The target is the CRISPR-associated endoribonuclease Cas2 from Bacteroidota. Its binding site spans several strands and the neighbouring helices and loops, mixing aromatic and other hydrophobic side chains with polar and charged ones.

Target sequence: MWVLVFFDLPTETKKDKKHYATFRKKIMSDGFAMFQFSMYIRHCNSKENADVHVKRVKSILPPDGNVGIMCITDKQFGMMEIFKGQDLVDPPDTPQQLELF

The starting design, a helical minibinder of 88 residues: SRREAKRTFLKRAINALKDHLAGMRDHGPDPKVDAIMRFLLKNILSEIISEERLREAAAQLEKMNYAQLYATGEKLLAYAQRKLAALN

The two are predicted to dock like this:
Amino acid sequence: MWVLVFFDLPTETKKDKKHYATFRKKIMSDGFAMFQFSMYIRHCNSKENADVHVKRVKSILPPDGNVGIMCITDKQFGMMEIFKGQDLVDPPDTPQQLELF
Amino acid sequence: SRREAKRTFLKRAINALKDHLAGMRDHGPDPKVDAIMRFLLKNILSEIISEERLREAAAQLEKMNYAQLYATGEKLLAYAQRKLAALN
Repeated sequence: MWVLVFFDLPTETKKDKKHYATFRKKIMSDGFAMFQFSMYIRHCNSKENADVHVKRVKSILPPDGNVGIMCITDKQFGMMEIFKGQDLVDPPDTPQQLELF
Repeated sequence: SRREAKRTFLKRAINALKDHLAGMRDHGPDPKVDAIMRFLLKNILSEIISEERLREAAAQLEKMNYAQLYATGEKLLAYAQRKLAALN
């Protein structure tokens, strides 16, 4: 199951920008990844796990703007198509080795 | 404390890695899954390695296929588990 978080937050004032950055940083710290601009996603192993992460996002909502939260199944995620312009996004062509940490 | 903040970070990273690795197994090779994993790995690494090292790692991650991303995720998970155990 995937938890999807999408938002439209004000960024005009210094206070707005701080709230934006704080919200984004907190959901990333909880394991959400940027999927599209202002759209973040997290895989969850169960409905119960998804509910925990939904509750956490609700607890850190910024004071202004719009935030949507939606759960989708693995099947629904698999059926999702991503385009760059009119072309379907392809997998990377060249394998690489990661330097050890 | 700094020790408690590090423990919280490691616990969250471990849980996120376990969940996203499970997502990779459920879907198999998929550009959406790979992109999500690259973002997660870069985000976790940003708390562990220097900015210079992160820039290099990010470039390598962009070129990885599914199998390489999965293996990298497993290595980072094992690292985080070892570091958390050292704090307990």

All structures and outcomes here come from comparing computed models, and none is measured. Each candidate makes one or two edits to the reference, the best binder so far, which at first is the starting design.

Does changing histidine 20 to methionine give this binder better predicted affinity than the reference has?

Result: No, about equal, and the edit is not kept. In helix 1, binder His20 hydrogen-bonds to the backbone of target Gly31 and rests against target Arg42 and His43. Methionine leans on target Trp2 instead, and new contacts elsewhere with the target's C-terminal tail may help offset the loss.

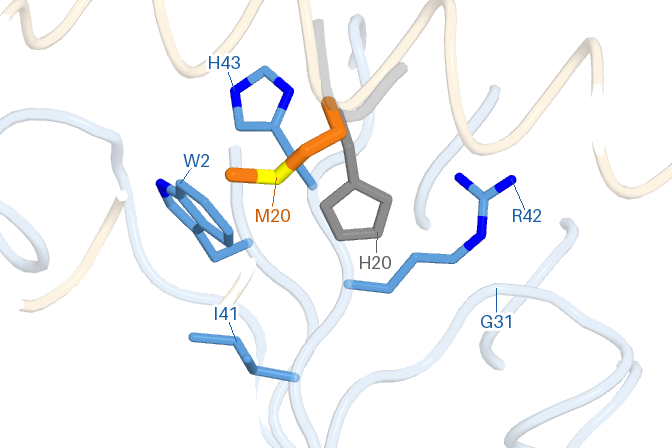
Histidine 20 to methionine near target Trp2, Gly31, Arg42 and His43, with the old side chain gray, the new one orange and target residues blue. These views use one predicted model apiece and draw its polar contacts as dashes; the text follows the consensus of the predictions, so the two can differ.

With asparagine 43 to leucine and glutamine 68 to tyrosine, is the candidate predicted to be a stronger or weaker binder?

Result: Much weaker, so both edits are dropped. Binder Asn43, in helix 2, hydrogen-bonds to the backbone of target Met28, while binder Gln68, in helix 4, has no lasting contact. The candidate cannot be placed reliably. Leucine's side chain cannot form that bond, though either edit could be responsible.

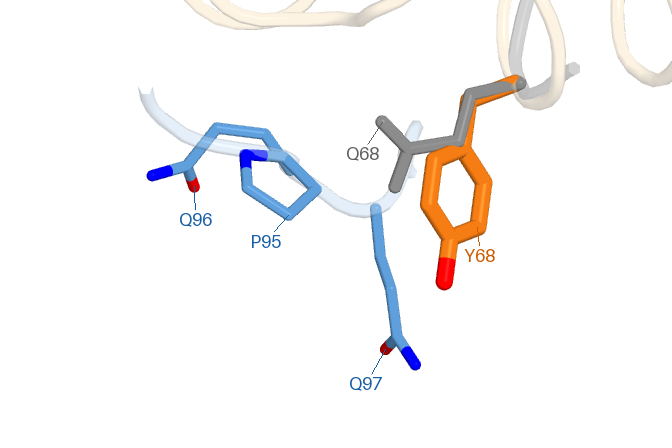
Glutamine 68 to tyrosine, overlaid on the reference pose, near target Pro95, Gln96 and Gln97.

How do arginine 12 to leucine and arginine 53 to proline alter the way the binder recognises the target?

Result: Predicted recognition worsens sharply, and the reference stays. Binder Arg12, in helix 1, only grazes target Ser29, and binder Arg53 has no regular partner, so contacts do not explain why the pose becomes uncertain. Proline may disrupt helix 3.

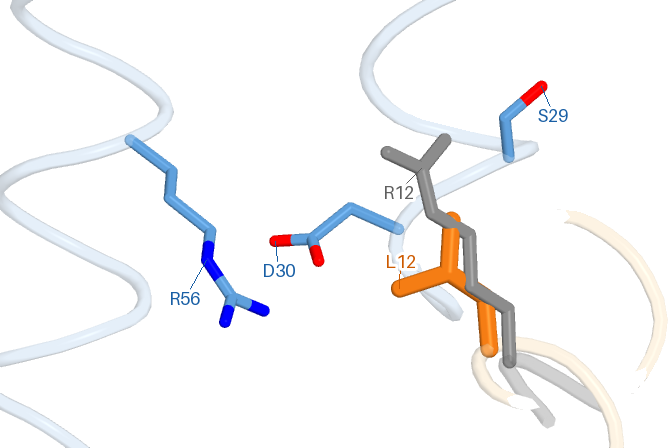
Arginine 12 to leucine near target Ser29, Asp30 and Arg56.

Do lysine 32 to isoleucine and isoleucine 36 to leucine give better predicted affinity?

Result: No, far poorer, and neither is kept. In helix 2, binder Lys32 lies along target Phe35, Phe77, Met80 and Ile82 and hydrogen-bonds to the Met80 backbone. Binder Ile36 nestles among target Trp2, Phe35, Ile41 and Phe77. No dependable pose remains, suggesting that hydrophobicity without the matching shape is not enough here.

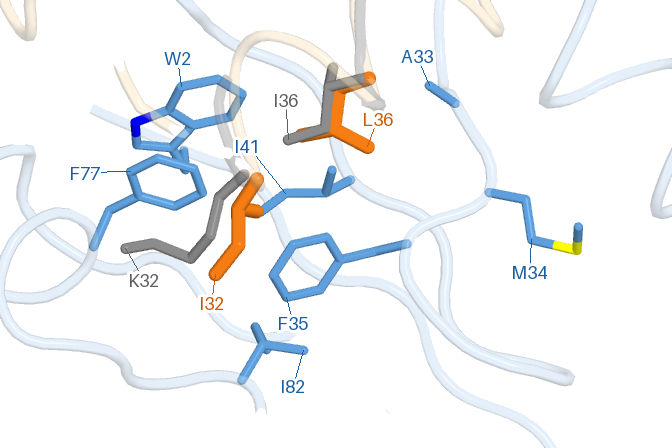
Lysine 32 to isoleucine and isoleucine 36 to leucine, overlaid on the reference pose, near target Trp2, Phe35 and Phe77.

Is binding expected to be stronger or weaker with alanine 16 to leucine and lysine 32 to histidine?

Result: Much weaker, so the candidate is set aside. Its position on the target is unresolved. Binder Ala16, in helix 1, brushes target Gly31 and Arg42, where leucine may be too bulky. Histidine also lacks the long, flexible chain that lets lysine reach the backbone of target Met80.

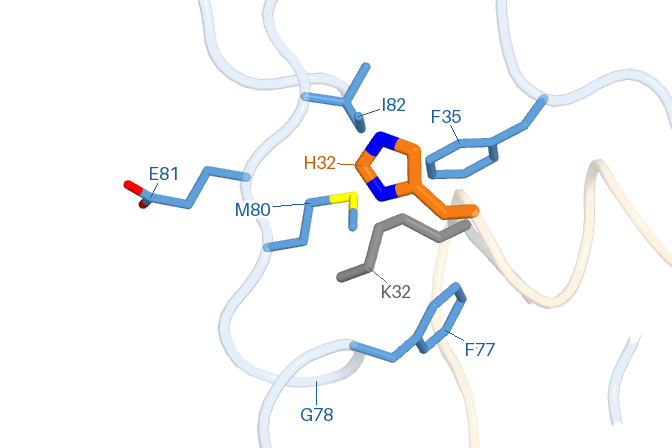
Lysine 32 to histidine, overlaid on the reference pose, near target Phe35, Phe77, Met80 and Ile82.

What do aspartate 19 to arginine and leucine 45 to methionine do to modelled recognition?

Result: It worsens greatly, and both are discarded. Binder Asp19, in helix 1, forms a salt bridge with target Arg42 and hydrogen bonds with target His43, Asn45 and Asn49. Binder Leu45, in helix 2, has no stable contact. The candidate finds no reliable fit, plausibly because the new arginine repels target Arg42.

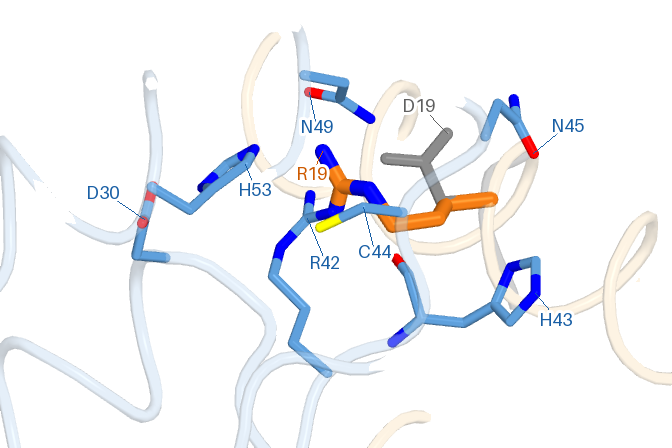
Aspartate 19 to arginine, overlaid on the reference pose, near target Arg42, His43, Asn45 and Asn49.

Does methionine 64 to tyrosine give better predicted affinity?

Result: Yes, better affinity, and this candidate becomes the reference. The methionine sits in a binder loop without consistently reaching the target. Tyrosine, which carries a hydroxyl group, hydrogen-bonds to the backbone of target Leu98, a possible source of the gain.

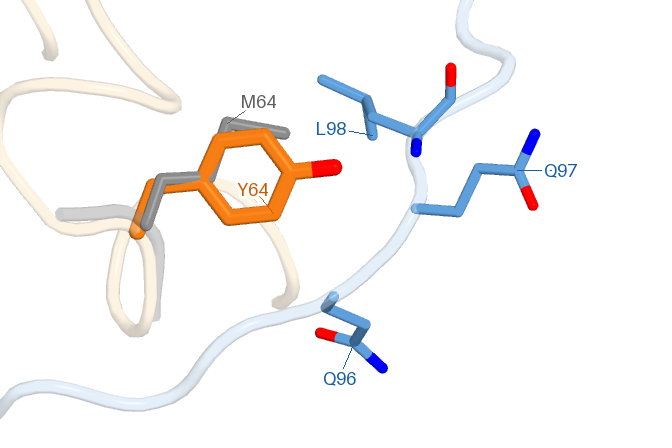
Methionine 64 to tyrosine near target Gln96, Gln97 and Leu98.

Do alanine 22 to aspartate and isoleucine 36 to tryptophan make a stronger or weaker binder in the prediction?

Result: A far weaker one, so the reference holds. Binder Ala22, in helix 1, only skims target His43, whereas binder Ile36 is surrounded by hydrophobic target side chains. Tryptophan may not fit among them, which would explain the lack of a trustworthy pose.

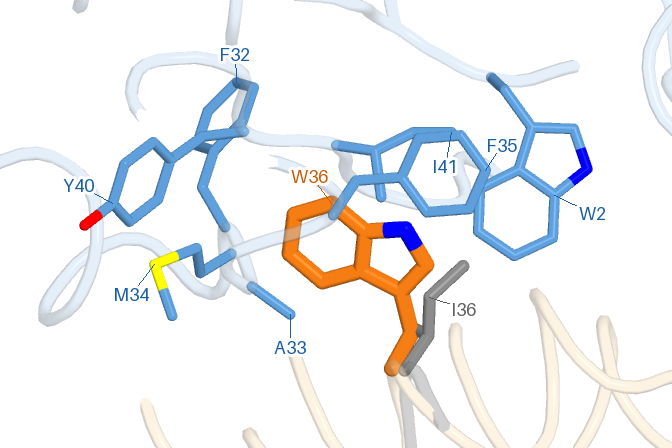
Isoleucine 36 to tryptophan, overlaid on the reference pose, near target Trp2, Phe35 and Ile41.

How do threonine 72 to leucine and lysine 75 to leucine affect recognition?

Result: Predicted recognition is much worse, and neither edit stays. In helix 4, binder Thr72 lightly touches target Leu100 and Phe101, and binder Lys75 rests on that phenylalanine. Neither leucine holds a contact, the binder shifts, and its Gly23 loses a backbone hydrogen bond to target His43. Helix 4 may therefore help position the rest.

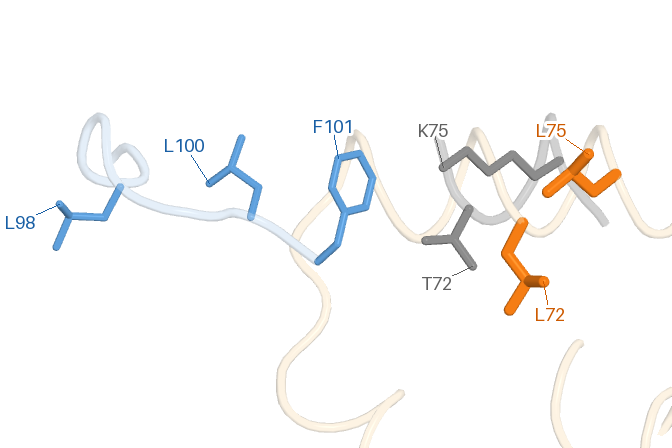
Threonine 72 to leucine and lysine 75 to leucine near target Leu98, Leu100 and Phe101.

Does isoleucine 36 to tryptophan alone give better predicted affinity?

Result: No, far poorer, and it is dropped. This edit by itself leaves the binder without a reliable placement. The large indole ring probably overfills the space between target Trp2, Phe35, Ile41 and Phe77.

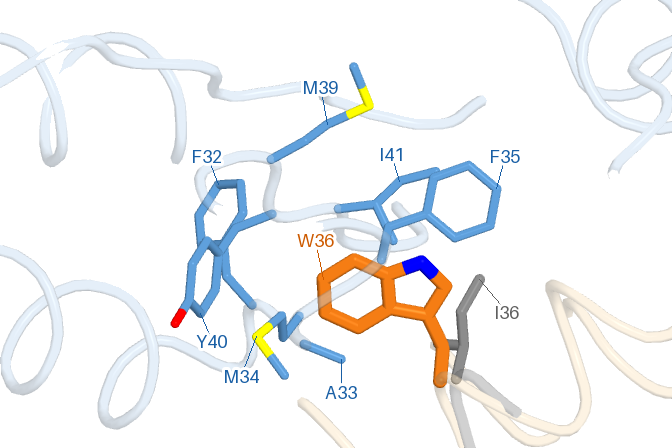
Isoleucine 36 to tryptophan, overlaid on the reference pose, near target Ala33, Phe35 and Ile41.

Is the candidate with asparagine 15 to serine and phenylalanine 39 to glutamate predicted to bind more strongly or more weakly?

Result: More strongly, and both edits join the reference. In helix 1, binder Asn15 hardly meets target Arg42, but serine hydrogen-bonds to it. In helix 2, binder Phe39 covers target Met28, Ala33 and Met34, while glutamate only grazes the last two. The new bond may outweigh the lost packing, but the edits are not tested separately.

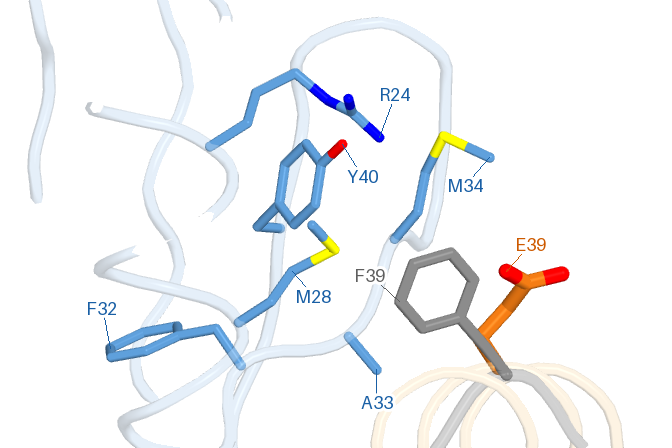
Phenylalanine 39 to glutamate near target Arg24, Met28, Ala33 and Met34.

How does modelled recognition respond to arginine 12 to threonine and glycine 23 to asparagine?

Result: It worsens markedly, so both are left behind. In helix 1, binder Thr12 meets target Asp30 and binder Asn23 hydrogen-bonds to target His43. However, binder His20 loses target Gly31 and Arg42 and touches target Trp2. A side chain at position 23 may displace its neighbours, costing more than the new contacts bring.

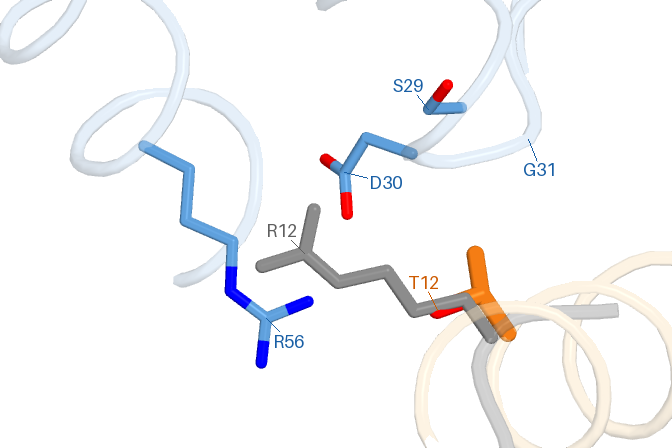
Arginine 12 to threonine near target Ser29, Asp30, Gly31 and Arg56.

Do histidine 27 to lysine and tyrosine 64 to methionine raise predicted affinity?

Result: No, it falls steeply, and the reference stands. Binder His27, in helix 1, hydrogen-bonds to target Trp2 and also presses against target Asp74 and Phe77, whereas lysine merely brushes target Gly78. In this comparison neither residue at binder position 64 has a lasting contact, so losing the histidine ring is the likelier cause.

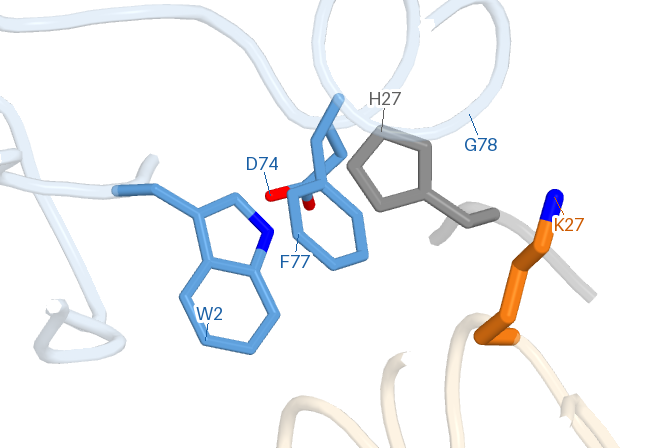
Histidine 27 to lysine near target Trp2, Asp74, Phe77 and Gly78.

With aspartate 26 to lysine and tyrosine 66 to histidine, is computed binding stronger or weaker?

Result: Stronger, and both edits are carried forward. Binder Asp26, in helix 1, puts a negative charge beside target Asp74, and lysine replaces that repulsion with a salt bridge. Binder position 66, in helix 4, has no consistent contact before or after. The charge reversal is a plausible explanation, although it is not isolated.

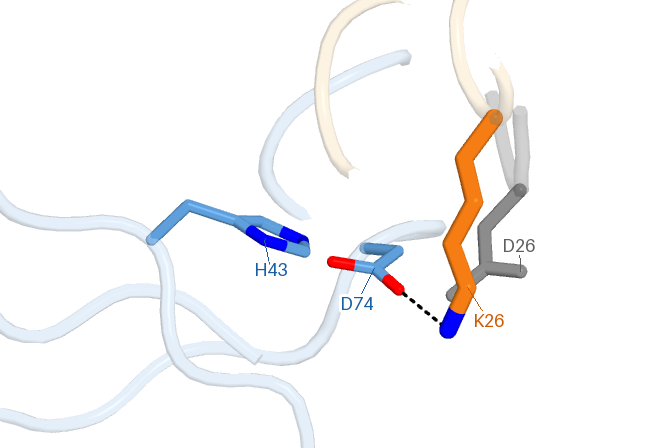
Aspartate 26 to lysine near target His43 and Asp74.

How do aspartate 19 to leucine and glycine 23 to alanine change recognition?

Result: Predicted recognition is far worse, and neither is retained. Leucine lies against target Gly31, Arg42 and His43 but cannot form the salt bridge, while alanine meets target Trp2. Binder Ser15 and His20 also lose their hold on target Arg42. Nonpolar packing appears a poor substitute for this polar network.

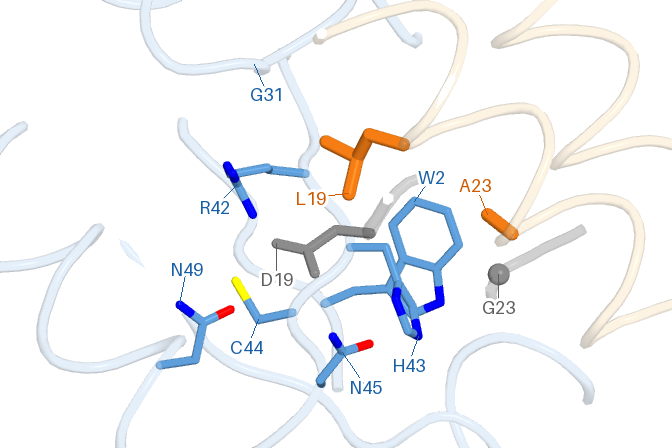
Aspartate 19 to leucine and glycine 23 to alanine near target Trp2, Gly31, Arg42 and His43.

Does alanine 22 to glycine give better predicted affinity?

Result: No, about equal, so alanine stays. Either residue makes only glancing contact with target His43, suggesting that the methyl group contributes little.

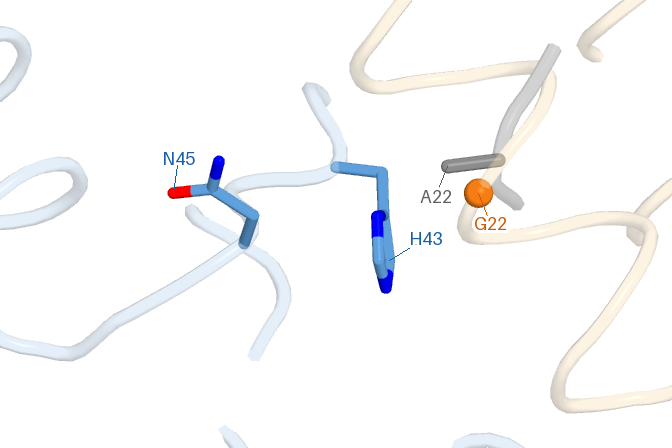
Alanine 22 to glycine near target His43 and Asn45.

Is the candidate with aspartate 34 to leucine and isoleucine 36 to methionine expected to be a stronger or weaker binder?

Result: Much weaker, and it is not adopted. Binder Asp34, in helix 2, has no regular partner on the target. The pose becomes uncertain, perhaps because long, flexible methionine fits against target Trp2, Phe35, Ile41 and Phe77 less well than compact, branched isoleucine.

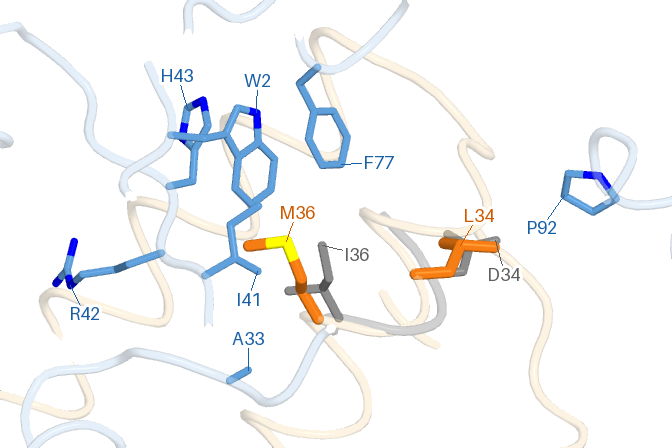
Aspartate 34 to leucine and isoleucine 36 to methionine, overlaid on the reference pose, near target Trp2, Ile41 and Phe77.

How do histidine 20 to glutamate and isoleucine 36 to methionine alter predicted recognition?

Result: It worsens severely, and both are dropped. No convincing complex forms in the model. Methionine at binder position 36 is again a suspect, but glutamate also adds a charge where histidine meets target Gly31, Arg42 and His43, so the effects cannot be separated.

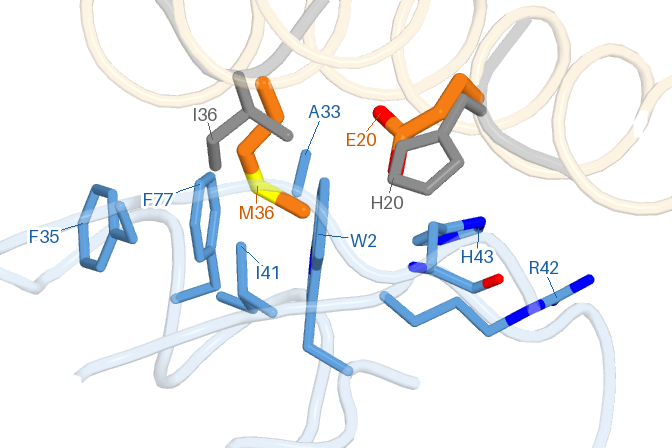
Histidine 20 to glutamate and isoleucine 36 to methionine, overlaid on the reference pose, near target Trp2, Phe35, Arg42 and His43.

The best design overall combines asparagine 15 to serine, aspartate 26 to lysine, phenylalanine 39 to glutamate, methionine 64 to tyrosine and tyrosine 66 to histidine. Its interface is confidently modelled, and it is predicted to bind far better than the starting design.

Its sequence: SRREAKRTFLKRAISALKDHLAGMRKHGPDPKVDAIMRELLKNILSEIISEERLREAAAQLEKYNHAQLYATGEKLLAYAQRKLAALN

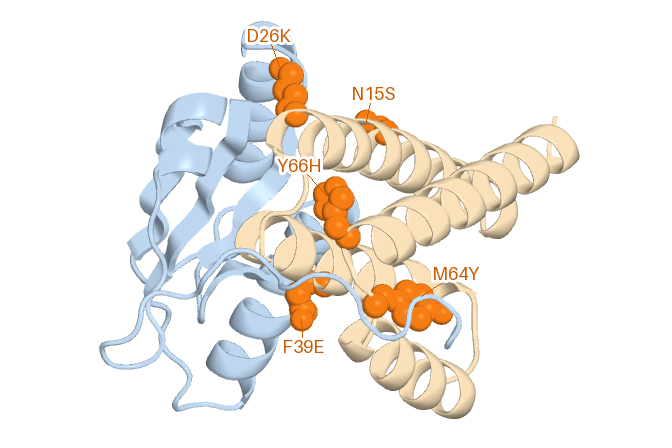
The whole final complex, with the target pale blue, the binder pale orange and side chains that differ from the start as orange spheres.

The predictions favor a binder whose first helix matches the target's polar groups. Binder Asp19 and Ser15 engage target Arg42, binder Lys26 pairs with target Asp74, and binder His27 offers target Trp2 both a ring and a hydrogen bond. In helix 2, they favor a compact, branched isoleucine at 36 against target Trp2, Phe35, Ile41 and Phe77, and a long lysine at 32 that both packs and reaches the target's backbone. Tyrosine at binder position 64 also helps, although its hydrogen bond does not persist.

There is some freedom in the binder: position 20 accepts methionine, 22 accepts glycine, and 39 need not be aromatic. The clearest thing to avoid is tryptophan at 36. Paired edits also argue, less directly, against other replacements at 36, against replacing binder Asp19, His27, Lys32 or Asn43, and against enlarging Gly23, placing proline in helix 3 or putting leucines at 72 and 75.